The target is an AraC-type arabinose-binding/dimerisation domain-containing protein.

Target sequence: MQQFRFDKAAGLKVTYYNSNFIMTRIAKLDSLVQIGCMHLDNGGLIGYHQAAVPQLLLIVEGDGWIRTEHEKHFIQKGDAVFLEKGEWHETRTDNGMTAISIESTGLNPEEFMVKKR

Starting minibinder: MDDDDIIIELKLELDDDTLYLALYRNGKGQSLIAIFDKPNDPETIAKILKGLFDDDDDFDFDFEEN

Co-folded model of the target and the binder:
Amino acid sequence: MQQFRFDKAAGLKVTYYNSNFIMTRIAKLDSLVQIGCMHLDNGGLIGYHQAAVPQLLLIVEGDGWIRTEHEKHFIQKGDAVFLEKGEWHETRTDNGMTAISIESTGLNPEEFMVKKR
Amino acid sequence: MDDDDIIIELKLELDDDTLYLALYRNGKGQSLIAIFDKPNDPETIAKILKGLFDDDDDFDFDFEEN
Repeated sequence: MQQFRFDKAAGLKVTYYNSNFIMTRIAKLDSLVQIGCMHLDNGGLIGYHQAAVPQLLLIVEGDGWIRTEHEKHFIQKGDAVFLEKGEWHETRTDNGMTAISIESTGLNPEEFMVKKR
Repeated sequence: MDDDDIIIELKLELDDDTLYLALYRNGKGQSLIAIFDKPNDPETIAKILKGLFDDDDDFDFDFEEN
């Protein structure tokens, strides 16, 4: 499992012709892409299972925990979590969490995204 | 921009910041995904994403105005 940041502070400043915007690249894909939104209420749980394809979770609201076979990590809004195909993981929240899921066989956010410290 | 191109933009509220998750998909099945700190018109989004995901470095990236 890898973790990244996608908040404004993690972005790159893009300047050409005096442009002044901040951006984070996520993916360039030639494969089918599935995008969904997951809403977890208080005590919400996505039970322990394997990622069927590479999966990136963007935490856009709330906080919680993700555990793999070897690690357990706190996750909060502005965090992204990347799971490789076959990785066992479980996600839970005490107080609620909303995440955008991006799934594709070609997904490799390490190429573009800033790692979480 | 080709007529078959698709652009989706989703507004994200993170604390005091507003971010925009953008997806550009062309008619050849390529998808480009990025997050911006400002909304952009579809033609600008497509041009920026194409340029930024090419092998060019951000430091060497130029806008073409014509």

All structures and outcomes are computed rather than measured, with each effect drawn from a comparison of modelled interfaces.

## Mutant 1

What do L14T and F53L do to the starting binder?

Prediction: Predicted binding is improved, making this the best design so far. The pose shifts, and loop residue 14 trades packing against target F6, D7 and G78 for a hydrogen bond to K77, which suits threonine's hydroxyl. The smaller helix residue 53 keeps target K28 but loses R25, A27 and F112. Neither mutation can be credited alone.

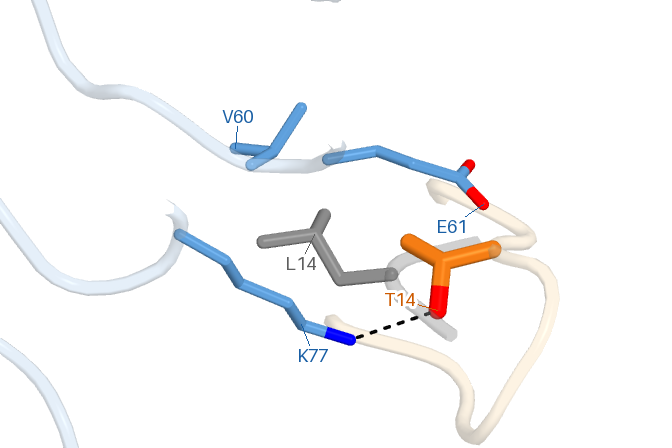
L14T near target V60, E61 and K77, with the old side chain gray (overlaid on the new pose), the new one orange and the target blue. Throughout, dashed lines are the polar contacts of just the one model drawn; the text follows the consensus of the predictions, so the two can differ.

## Mutant 2

How does this new design respond to D15Y and F36D?

Prediction: The pair is predicted to weaken binding greatly, and no reliable pose emerges. Previously, loop D15 met target E61, and strand F36 lay against target F21 and M23, a nonpolar patch likely to disfavor aspartate.

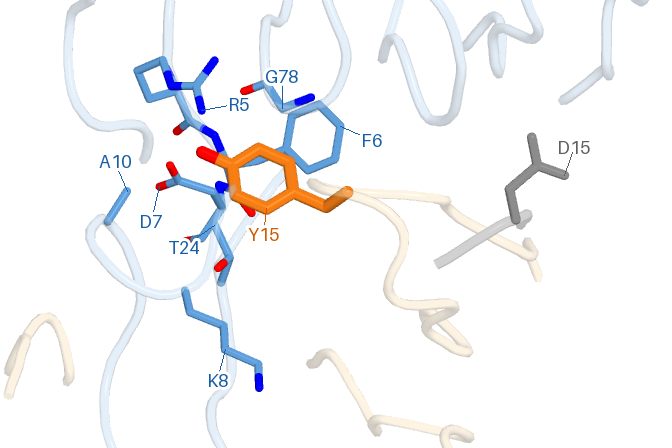
D15Y overlaid on the earlier pose, with target F6, D7, K8 and G78.

## Mutant 3

What follows from I33M and I35P in the binder's third strand?

Prediction: Predicted binding is reduced. The isoleucines made backbone hydrogen bonds to target T24, I26 and A27, whereas their replacements lie around target F21. Proline lacks a backbone NH and may disrupt this strand pairing.

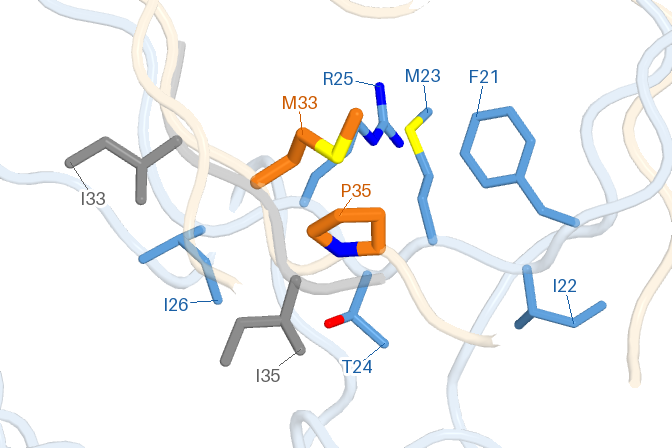
I33M and I35P along target F21 to I26, with the old binder overlaid on the new pose.

## Mutant 4

How do the loop mutations T14M and F61L fare?

Prediction: They are predicted to destabilize the complex. Methionine touches target V60, E61 and K77 but loses threonine's hydrogen bond, a possible cause. Binder residue 61 still meets target Y16.

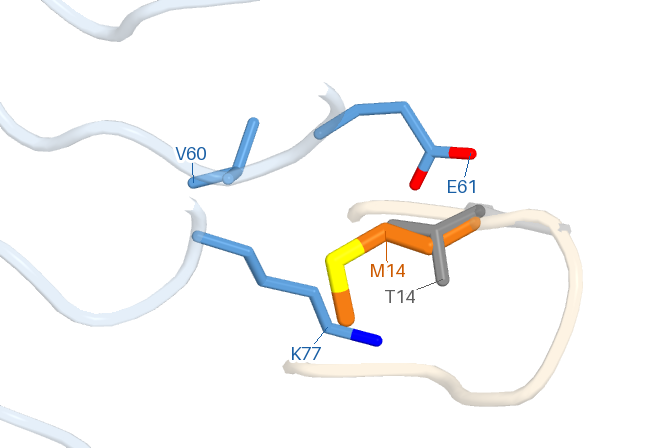
T14M beside target V60, E61 and K77.

## Mutant 5

What happens with G29E and Q30V in the third strand?

Prediction: Predicted binding is sharply reduced, leaving no trustworthy pose. The original residues only graze the target around L29 and D30, so lost contacts do not explain this. Glycine's small size or flexibility may matter.

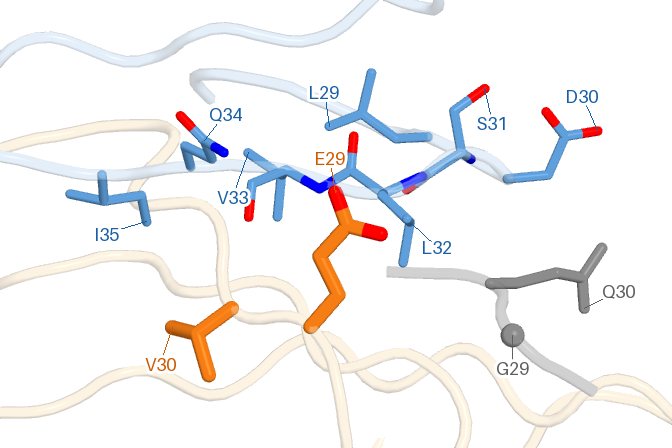
G29E and Q30V overlaid on the earlier pose, along target L29 to I35.

## Mutant 6

What is the effect of L19W with L53Q?

Prediction: The complex is predicted to be strongly destabilized. In the second strand, tryptophan keeps target V60 and adds F6 and K77, but binder T14 loses its hydrogen bond to K77, perhaps through crowding. The binder's polar Q53 also gives up most of leucine's contact with target K28.

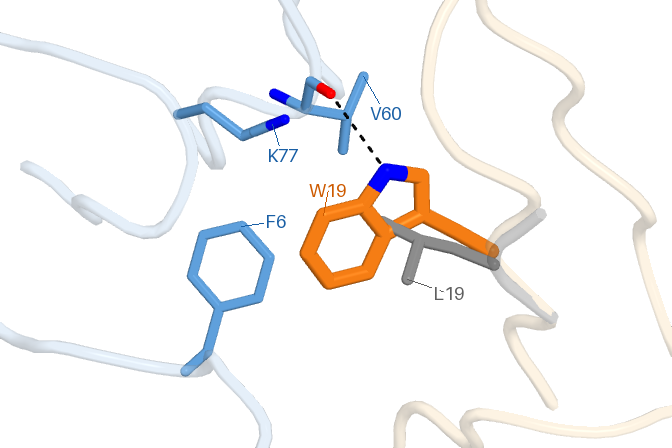
L19W among target F6, V60 and K77.

## Mutant 7

How do Q30D and F36Y affect the complex?

Prediction: Predicted binding is essentially unchanged. Tyrosine preserves the aromatic packing against target F21 and M23. The new aspartate faces a like charge in target D30, possibly offset by a new salt bridge from binder D56 to target K28.

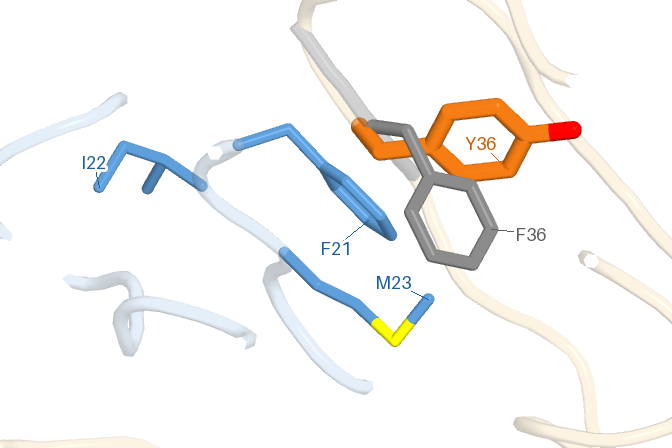
F36Y beside target F21, I22 and M23.

## Mutant 8

What comes of pairing T14K with K47I?

Prediction: This mutant is predicted to weaken binding. Residue 14 loses its hydrogen bond to target K77 and rests against target E61, which binder D15 lets go. Helix residue 47 retains target Y17, so the loop is the likelier cause.

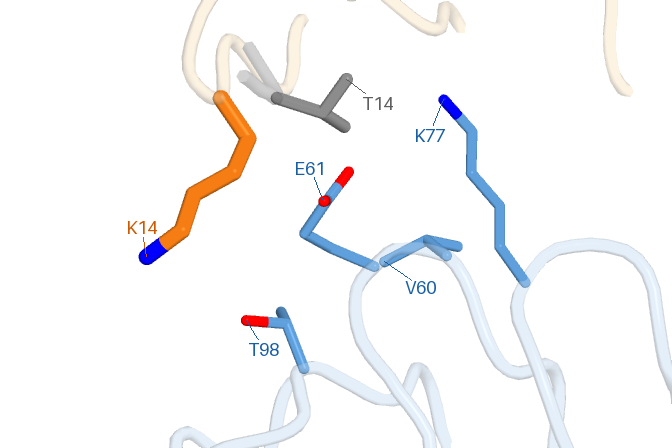
T14K near target V60, E61, K77 and T98.

## Mutant 9

What if T14K comes with A34F?

Prediction: There is little change in predicted binding. The loop loses the same hydrogen bonds, while phenylalanine extends strand residue 34 beyond target M23 to T24, R25 and F112. That extra packing may compensate, though A34F is not tested alone.

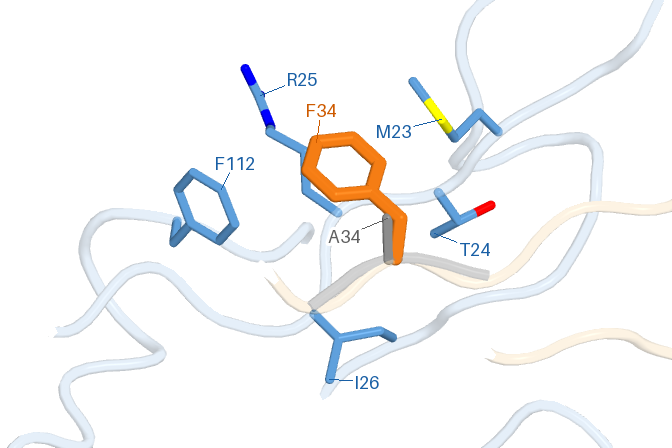
A34F with target M23, T24, R25 and F112.

## Mutant 10

Where do L23I and E65K leave the design?

Prediction: Predicted binding stays about the same. Strand residue 23 remains hydrophobic and meets target I35 more fully. Loop residue 65 loses only a faint contact with target G11 and L12.

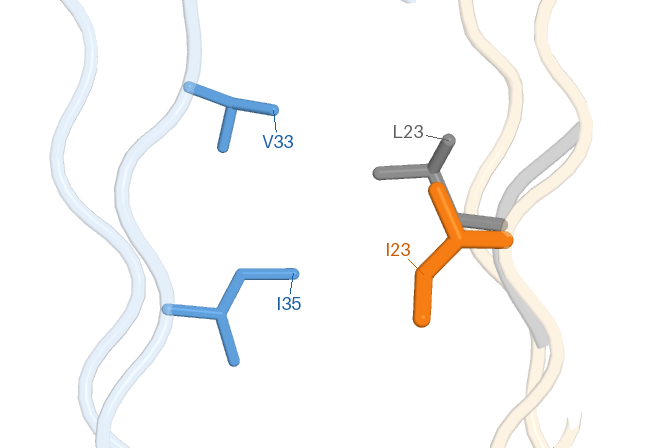
L23I beside target V33 and I35.

## Mutant 11

What do D17S and Q30E bring?

Prediction: They are predicted to destabilize the complex. Loop residue 17 exchanges a salt bridge with target K77 for a hydrogen bond, and binder T14 loses its own bond to that lysine. An acidic partner seems useful here. Binder residue 30 remains peripheral.

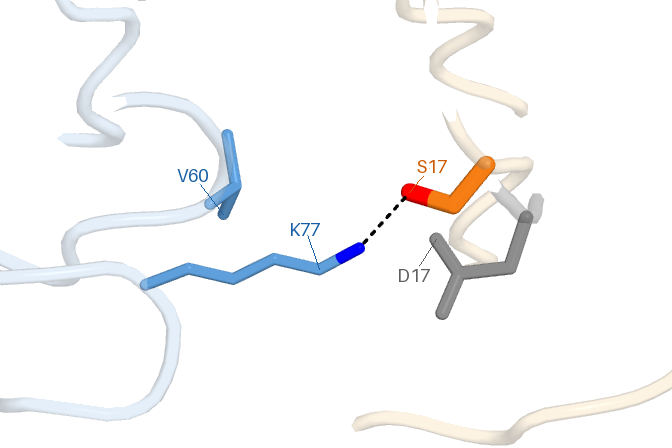
D17S near target V60 and K77.

## Mutant 12

How does the binder take T14W and K47F?

Prediction: Predicted binding falls steeply, and the binder cannot be placed with confidence. The original residues met target K77 and Y17, respectively. Tryptophan may be too bulky for threonine's polar site, but either mutation could be responsible.

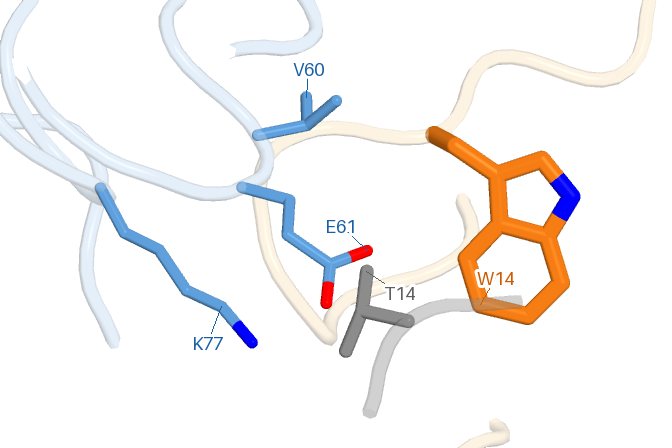
T14W overlaid on the earlier pose, near target V60, E61 and K77.

## Mutant 13

What results from D62I and E65W in the binder's tail?

Prediction: Modelled binding holds roughly steady. Residue 62 loses its hydrogen bonds to target T15, suggesting they are dispensable, and the already peripheral residue 65 finds no lasting partner.

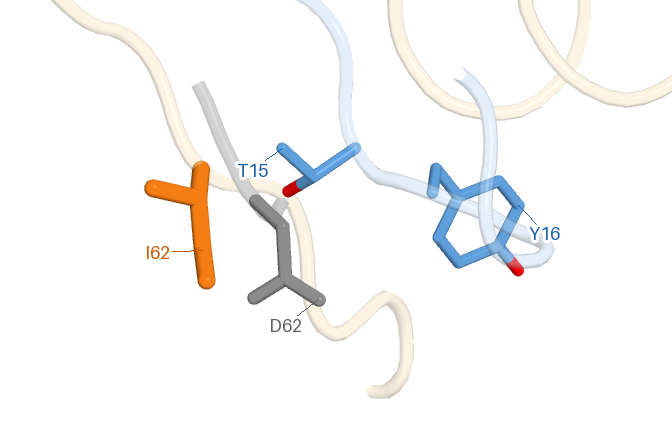
D62I beside target T15 and Y16.

## Mutant 14

How does F36Y combine with K38H?

Prediction: Predicted binding is about level. Tyrosine again covers target F21 and M23. Loop residue 38 keeps target F21 but loses a hydrogen bond to the N20 backbone, at no evident net cost.

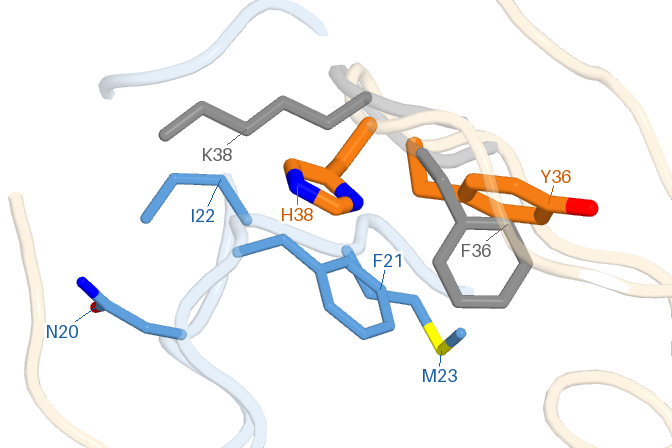
F36Y and K38H along target N20 to M23.

## Mutant 15

What about L23I together with I35V?

Prediction: The predicted stability of the complex hardly moves. Valine, β-branched like isoleucine, retains the packing against target F6 and I26 and the backbone bond to T24. Binder I23 again meets target I35.

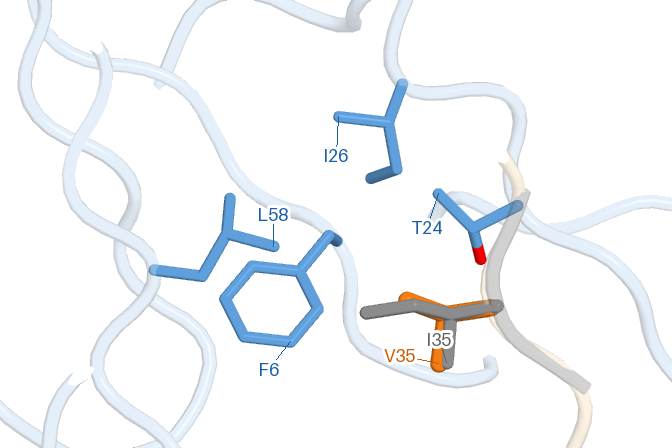
I35V among target F6, T24, I26 and L58.

## Mutant 16

What happens when L53D accompanies F63D?

Prediction: Binding is predicted to weaken. Residue 53 gains a salt bridge to target K28, but tail residue 63 abandons target L12, V14 and M23, and neighboring hydrogen bonds disappear. Losing this hydrophobic anchor probably outweighs the new charge pair.

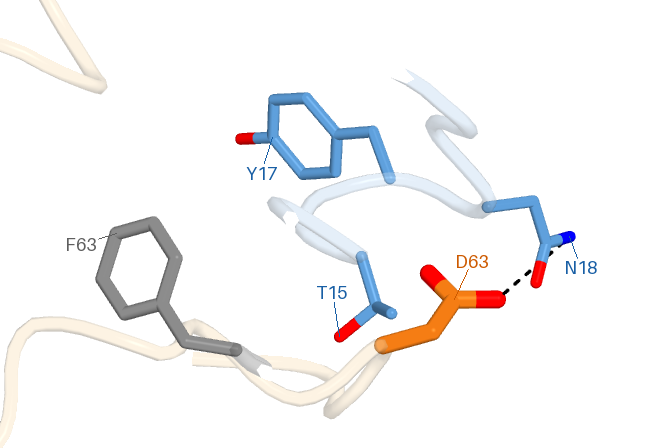
F63D near target T15, Y17 and N18, with the old binder overlaid on the new pose.

## Mutant 17

How does Q30N fare alongside F36Y?

Prediction: Predicted binding is effectively unchanged. Asparagine, like glutamine, only brushes target L29 and D30, and the aromatic ring stays against target F21 and M23.

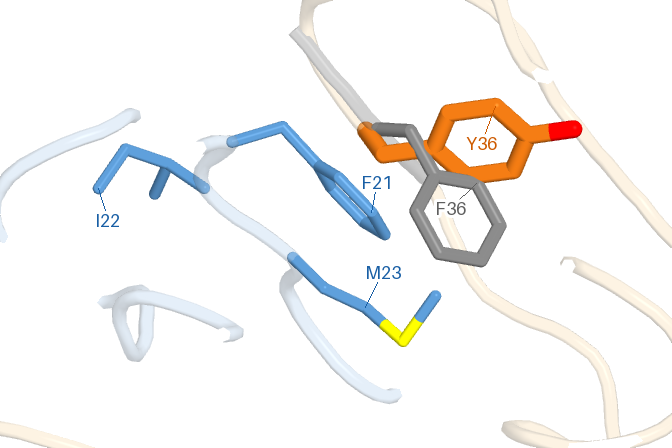
F36Y against target F21, I22 and M23.

## Mutant 18

What is the effect of D15S and L32I?

Prediction: They are predicted to strengthen binding, and this mutant replaces mutant 1 as the best design so far. Serine keeps the backbone hydrogen bond to target E61, adds another bond and removes a like-charge pairing. Strand residue 32 goes from skimming target A27 and K28 to packing against F112. Both mutations plausibly help.

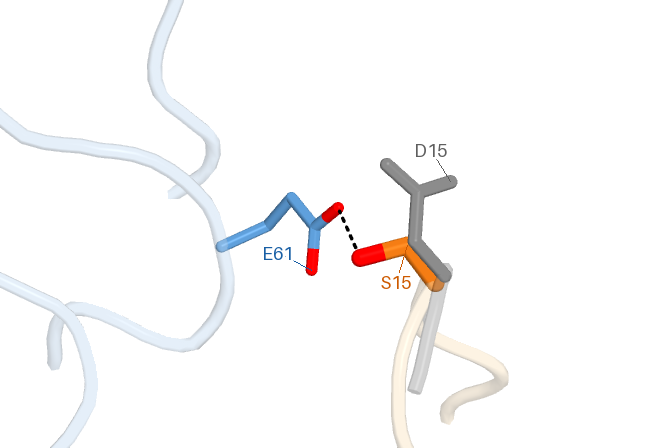
D15S beside target E61.

## Mutant 19

What do R25M and L49V do to this updated binder?

Prediction: Predicted binding is reduced. Strand residue 25 and helix residue 49 lose only marginal contacts with target L32 and M23, which explains little. Binder I32 also leaves target F112, so the effect may be indirect.

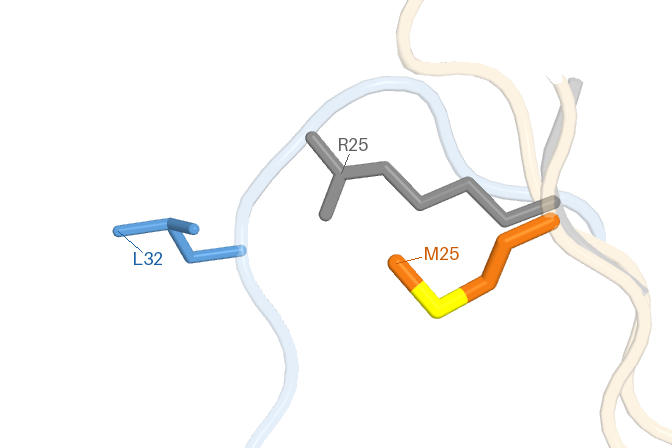
R25M near target L32.

## What the target wants

Mutant 18 is the best design overall, carrying L14T, D15S, L32I and F53L, with predicted binding greatly improved over the start.

Final sequence: MDDDDIIIELKLETSDDTLYLALYRNGKGQSIIAIFDKPNDPETIAKILKGLLDDDDDFDFDFEEN

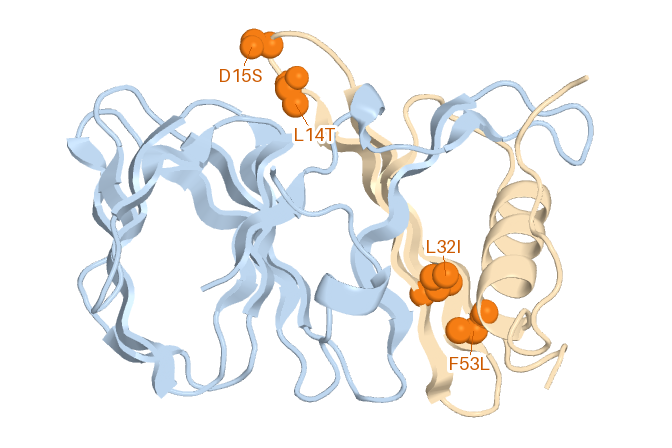
The final complex, with the target pale blue, the binder pale orange and the mutated side chains as orange spheres.

The predictions favor a binder whose residues 31 to 37 pair with the target backbone between I22 and L29. This stretch suits branched hydrophobic side chains at 33 and 35, perhaps also 32, and phenylalanine or tyrosine at 36 against target F21 and M23. Binder L19 and F63 add nonpolar packing. Facing target E61 and K77, the favored loop is small and polar, with threonine at 14, serine at 15 and aspartate at 17.

Because the mutations come in pairs, the warnings are tentative. The predictions argue against proline in the pairing strand, aspartate at binder positions 36 or 63, tryptophan at 19, replacing G29, and large side chains at 14 that forfeit the hydrogen bond to target K77.